Antibody variants against a Flavobacteriales plasmid stabilisation system protein

The target is the plasmid stabilisation system protein from Flavobacteriales: MEVRWTEEAAKKLEDNLDFWIEKNKSNEYSLKIIQQVELVEKAISENPYFLANYIKSLNLYKRNFFNGKFSLLYEVIEEQGLIYIKLFRSNREKPID

The starting antibody Fv, numbered sequentially along each chain: VH: QVQLQESGPGLVKPSETLSLTCTVSGFSVKYQNWHWVRQAPGKGLEWLGVINSSRKTTYNTPFTSRLTISVDTSKNQFSLKLSSVTAADTAVYYCARELHFYFDHWGQGTLVTVSS VL: EIVLTQSPDFQSVTPKEKVTITCRASQSVGFYLHWYQQKPDQSPKLLIKHINMLESGIPSRFSGSGSGTDFTLTINSLEAEDAATYYCQQYRNNRYTFGQGTKLEIK

Every structure here, and every gain, loss or lack of change, is computed rather than measured.

What happens when heavy Ser54 goes to Asn and heavy His100 to Met? The pair is expected to reduce affinity. Neither design can be placed reliably on the target, so contacts offer no explanation. The start remains the reference, the best design so far.

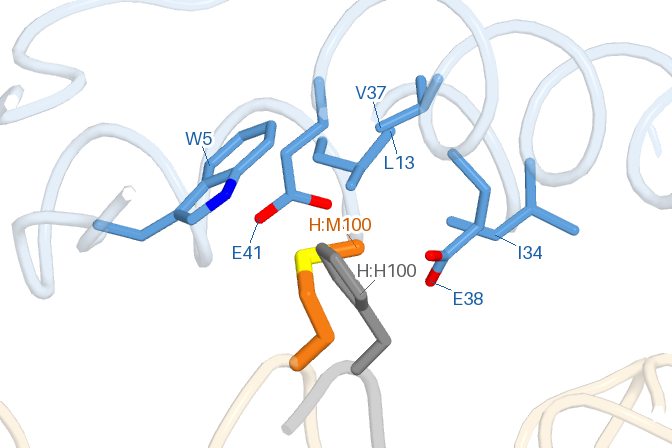
Heavy His100 to Met, with the old side chain gray, the new one orange, and target residues including Trp5, Ile34 and Glu41 blue. Only one of the repeated predictions is pictured each time, with dashes for its possible hydrogen bonds; some don't hold up in repeat predictions, and the text doesn't count them.

How does heavy Phe101 to Lys fare alongside light Lys49 to Tyr? Affinity is again expected to fall, and both swaps are dropped. The binding geometry is still uncertain, and neither swap can be blamed separately.

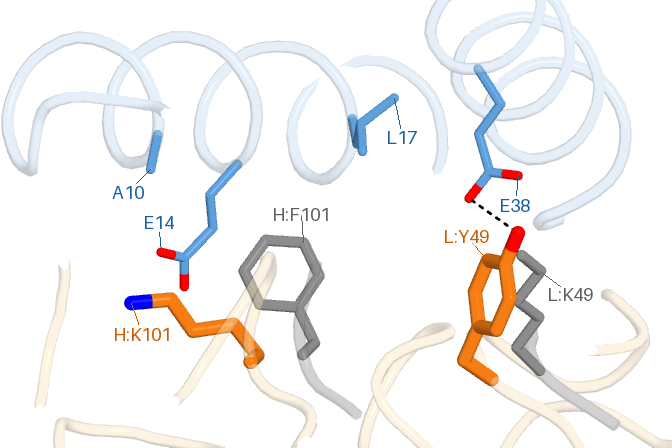
Heavy Phe101 to Lys and light Lys49 to Tyr, with target Glu14, Leu17 and Glu38.

What does heavy Tyr31 to Trp do in CDR-H1? Predicted affinity stays about level, so the reference stands. With either aromatic ring, the antibody lacks a well-defined placement.

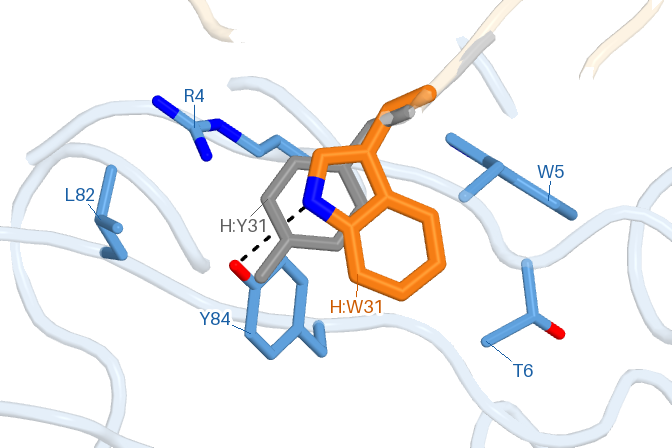
Heavy Tyr31 to Trp, with target Arg4, Trp5 and Leu82.

And light Phe31 to Ile, in CDR-L1? This swap is expected to enhance affinity greatly, and the variant becomes the reference. The antibody now has a credible placement, with light Ile31 nestled among target Leu17, Ile21, Asn27, Ser30, Leu31 and Ile34. A branched aliphatic side chain probably fits this largely hydrophobic helical patch better than a broad, rigid ring.

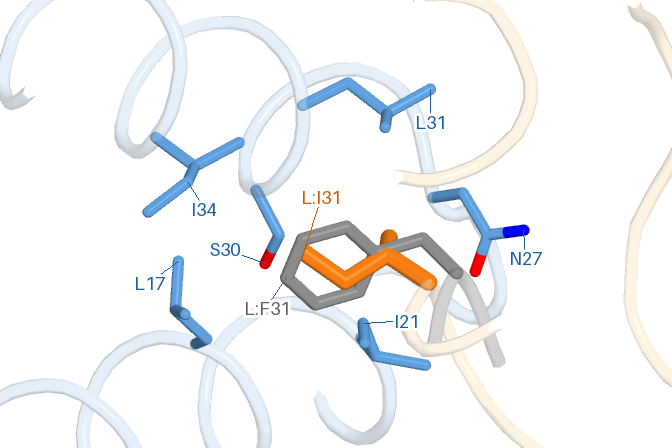
Light Phe31 to Ile, with target Leu17, Ile21, Leu31 and Ile34.

What follows from heavy Tyr31 to Arg with light Ile31 to Glu? A large reduction in affinity is expected, so neither is kept. Heavy Tyr31 lies against target Arg4 and Leu82 in the reference, but the variant has no dependable placement. Burying a charge in the patch that holds light Ile31 is a likely cause, though the arginine may contribute.

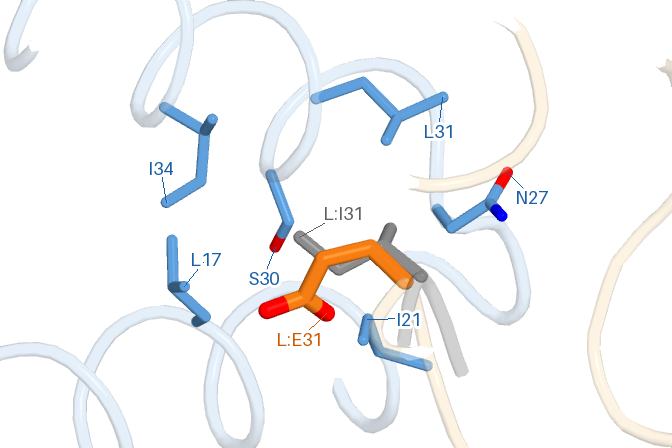
Light Ile31 to Glu, with target Leu17, Ile21, Leu31 and Ile34.

How does light Tyr32 to Ile, also in CDR-L1, compare? It is expected to reduce affinity sharply and is discarded. The tyrosine rests on target Leu17 and Asp18 and hydrogen-bonds to Asp18 and the Glu14 backbone, whereas isoleucine only grazes Glu14. Neighbouring light Gly30 and Ile31 lose contacts too, suggesting that the tyrosine steadies the whole loop.

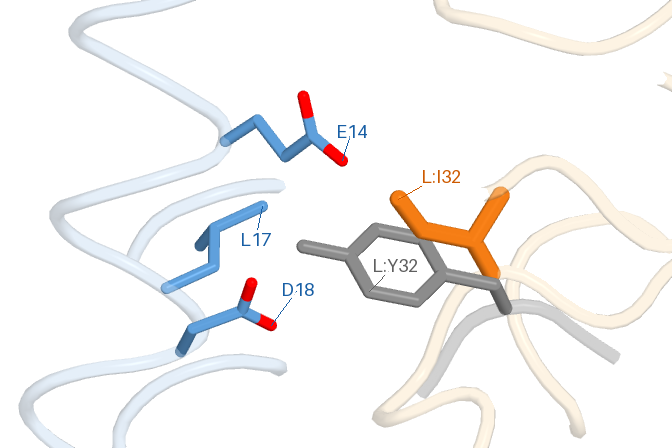
Light Tyr32 to Ile, with target Glu14, Leu17 and Asp18.

What about heavy Phe101 to Asp, in CDR-H3? Little change in affinity is predicted, and the reference holds. Aspartate gives up the ring's packing against target Glu14. Elsewhere, heavy Gln32 gains a hydrogen bond to target Arg4 and heavy Arg97 a salt bridge to target Glu2, which may compensate.

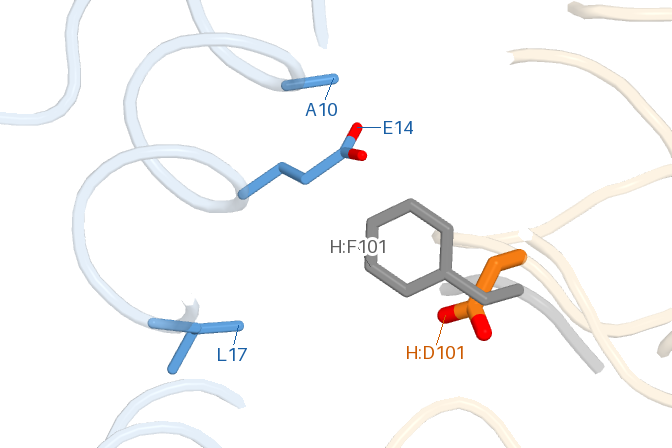
Heavy Phe101 to Asp, with target Ala10, Glu14 and Leu17.

What is the effect of light Tyr91 to Trp, in CDR-L3? Expected affinity drops steeply, so tyrosine stays. Both rings lie against target Glu14, but only tyrosine hydrogen-bonds to it. That hydroxyl-to-carboxylate bond appears important, although the extra bulk could also matter.

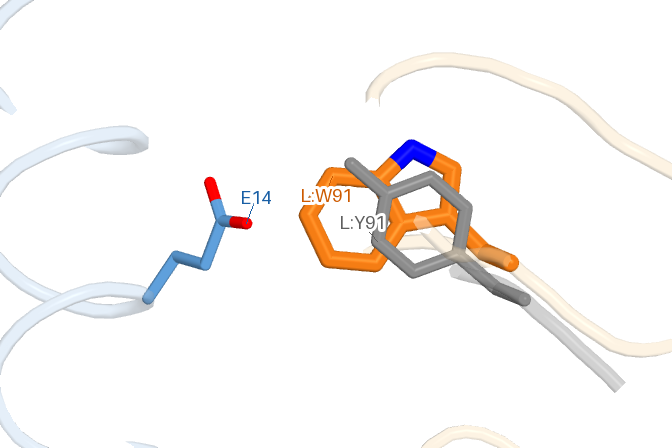
Light Tyr91 to Trp, with target Glu14.

How does the design respond to heavy Tyr31 to Gly? The swap is expected to enhance affinity and joins the reference. Packing on target Arg4 and Leu82 gives way to faint contact with Arg4 and Trp5. However, the heavy Lys30 backbone now hydrogen-bonds to target Arg4, and heavy Ser54 and Lys56 replace heavy Asn52 in packing against target Glu7. Removing the ring may let these loops settle more favorably.

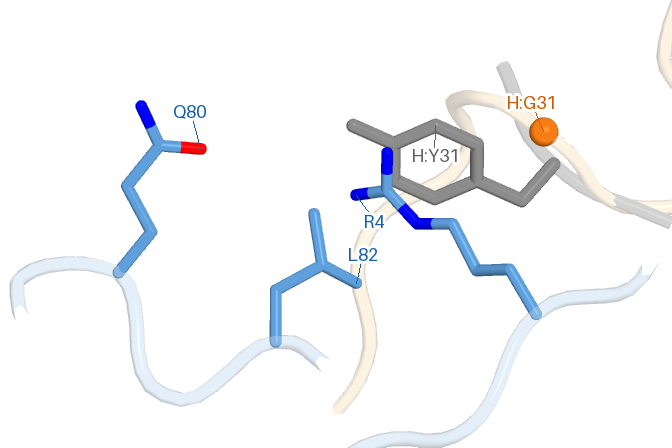
Heavy Tyr31 to Gly, with target Arg4, Gln80 and Leu82.

What comes of heavy Lys56 to Arg, in CDR-H2? It is predicted to leave affinity much the same and is not adopted. Both residues lie against target Glu7 and form a salt bridge with it, so either long, positive side chain seems to serve.

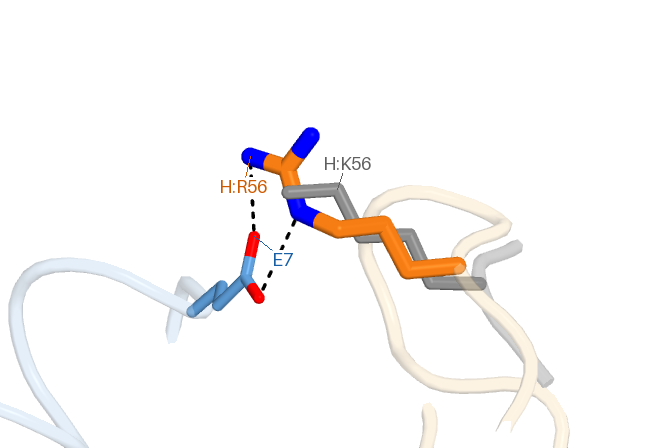
Heavy Lys56 to Arg, with target Glu7.

And light Ile51 to Ala, in CDR-L2? This is expected to reduce affinity, so isoleucine remains. Only a glancing contact with target Asn27 disappears, which hardly explains the result. The larger side chain may help support the loop.

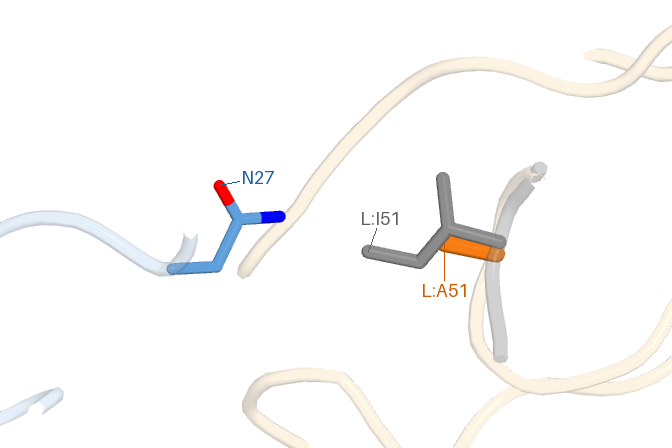
Light Ile51 to Ala, with target Asn27.

What do heavy Phe101 to Trp and heavy Tyr102 to Ser do together? They are expected to enhance affinity, and both enter the reference. Where phenylalanine meets only target Glu14, tryptophan also reaches Leu13 and Leu17. Serine forfeits the tyrosine's hydrogen bond to target Glu38, while heavy Arg97 gains a salt bridge to target Glu2. Wider hydrophobic coverage is a plausible reason for the gain, but no variant separates the two swaps.

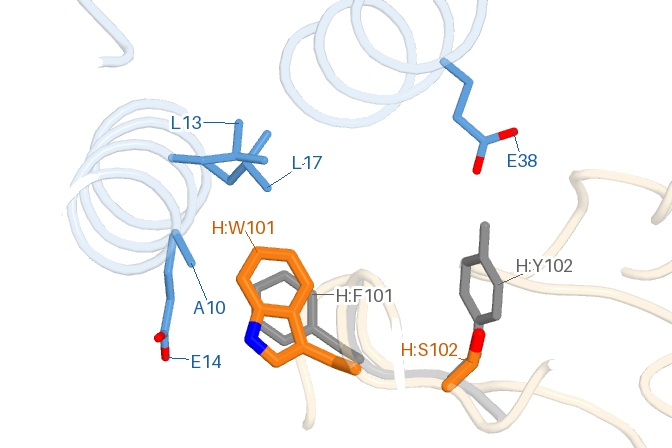
Heavy Phe101 to Trp and Tyr102 to Ser, with target Leu13, Glu14, Leu17 and Glu38.

How does light Met53 to Asn fare in CDR-L2? Computed affinity is essentially unchanged, and methionine is retained. Packing against target Ile34, Gln35 and Glu38 is exchanged for a hydrogen bond to Glu38, while heavy His100 picks up contact with target Ile34. The trade appears even.

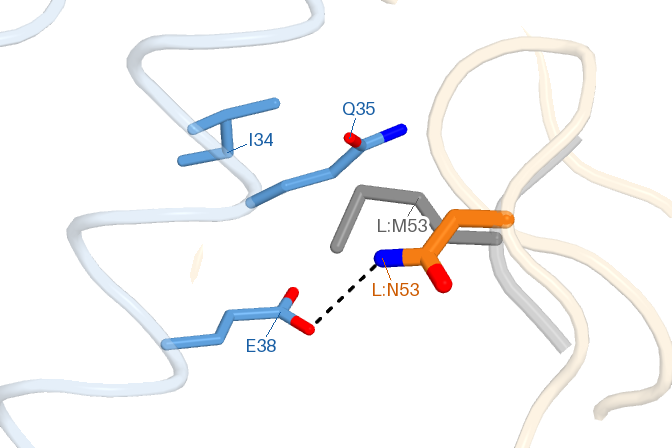
Light Met53 to Asn, with target Ile34, Gln35 and Glu38.

What happens with light Ile31 to Val? No clear shift in affinity is expected, so the reference keeps isoleucine. Valine still touches target Ile21, Asn27 and Leu31 but misses Leu17, Ser30 and Ile34. A compact, nonpolar shape seems to matter more here than filling the entire patch.

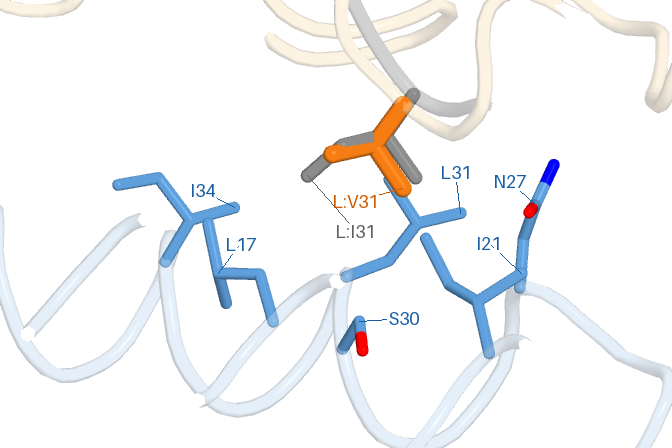
Light Ile31 to Val, with target Leu17, Ile21, Asn27 and Leu31.

What does light Tyr32 to Lys do? It is expected to reduce affinity and is set aside. Salt bridges to target Glu14 and Asp18 replace the tyrosine's hydrogen bonds, and some heavy-chain contacts with target Glu2 and Glu7 vanish. Lysine suits the local charge, perhaps explaining a milder loss than with isoleucine, but its flexible chain apparently cannot stand in for the ring and hydroxyl.

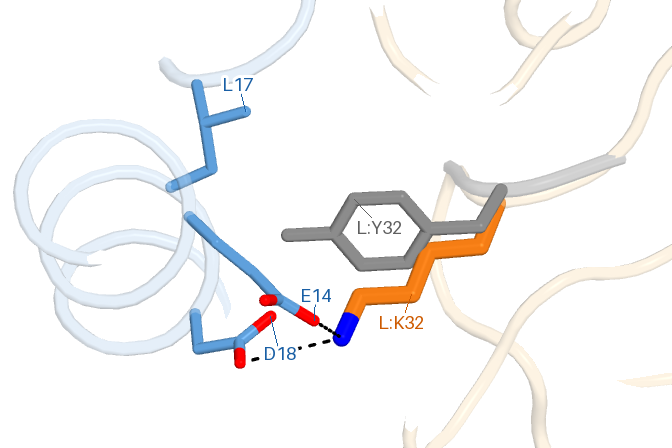
Light Tyr32 to Lys, with target Glu14, Leu17 and Asp18.

What if heavy Gln32 to Tyr accompanies light Tyr32 to Lys? Predicted affinity again falls below the reference, and neither is kept. In CDR-H1, heavy Tyr32 preserves glutamine's hydrogen bond to target Glu2 and contact with Arg4, adding packing on Glu2. The lysine forms the same salt bridges as before, while heavy Ser28 and Lys30 lose their backbone bonds to target Arg4. Given its effect alone, the lysine probably contributes to the loss.

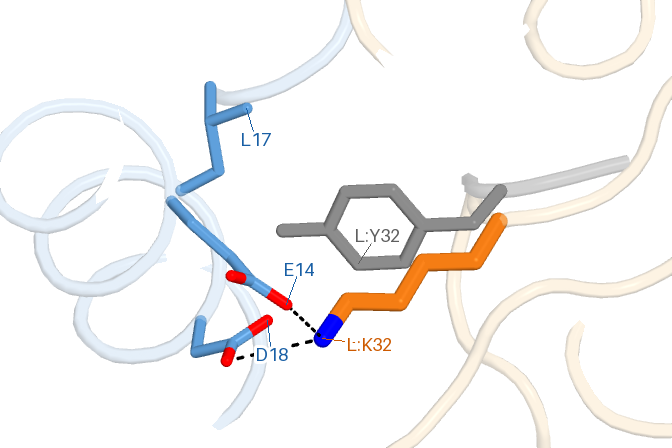
Light Tyr32 to Lys in the paired variant, with target Glu14, Leu17 and Asp18.

How do heavy Ser28 to Thr and heavy Leu99 to Tyr compare with the reference? Affinity is expected to hold steady, and the pair is not carried forward. Threonine keeps the bond to target Arg4, which uses the antibody's backbone. In CDR-H3, leucine only brushes target Trp5, while tyrosine packs against and hydrogen-bonds to both Trp5 and Glu41. Heavy-chain bonds around target Glu7 also rearrange, but the contacts do not clearly explain the lack of gain.

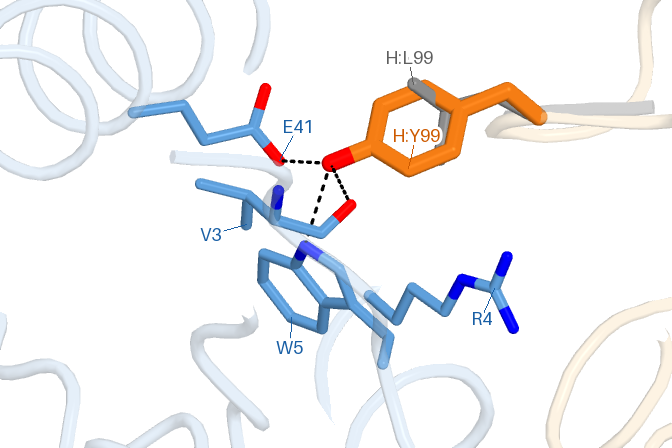
Heavy Leu99 to Tyr, with target Val3, Arg4, Trp5 and Glu41.

The best design overall carries light Phe31 to Ile and heavy Tyr31 to Gly, Phe101 to Trp and Tyr102 to Ser. Together, these swaps are expected to enhance affinity greatly over the start.

Its sequence is: VH: QVQLQESGPGLVKPSETLSLTCTVSGFSVKGQNWHWVRQAPGKGLEWLGVINSSRKTTYNTPFTSRLTISVDTSKNQFSLKLSSVTAADTAVYYCARELHWSFDHWGQGTLVTVSS VL: EIVLTQSPDFQSVTPKEKVTITCRASQSVGIYLHWYQQKPDQSPKLLIKHINMLESGIPSRFSGSGSGTDFTLTINSLEAEDAATYYCQQYRNNRYTFGQGTKLEIK

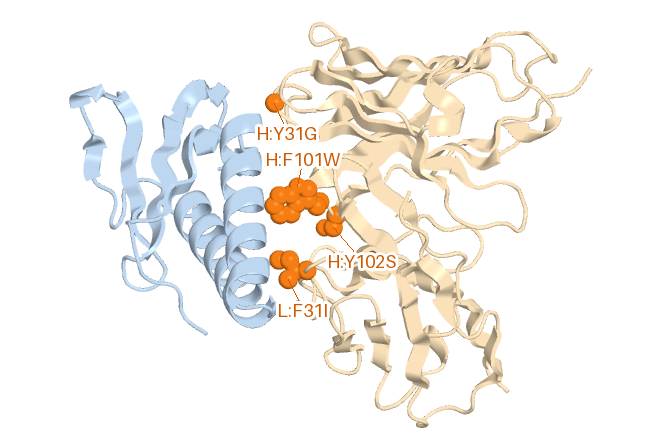
The final complex, with the target pale blue, the antibody pale orange and side chains that differ from the start as orange spheres.

Against this target, the predictions favor a compact aliphatic residue, Ile or Val, at light position 31, facing the patch around target Ile21 and Leu31. They also favor tyrosines at light 32 and 91, which combine packing with hydrogen bonds at target Glu14 and Asp18, and Ile over Ala at light 51. On the heavy chain, they prefer Gly at 31 and the pairing of Trp101 with Ser102, with the tryptophan covering target Leu13 and Leu17.

Around this core, the modelled interface matches target acids with positive side chains: heavy Arg97 with Glu2, Lys or Arg at heavy 56 with Glu7, light Arg92 with Glu14 and Asp18, and light Lys49 with Glu38. The predictions argue against Phe, and probably Glu, at light 31, and against trading the two light-chain tyrosines for plain hydrophobicity, charge or extra bulk. Added contacts alone do not guarantee higher predicted affinity.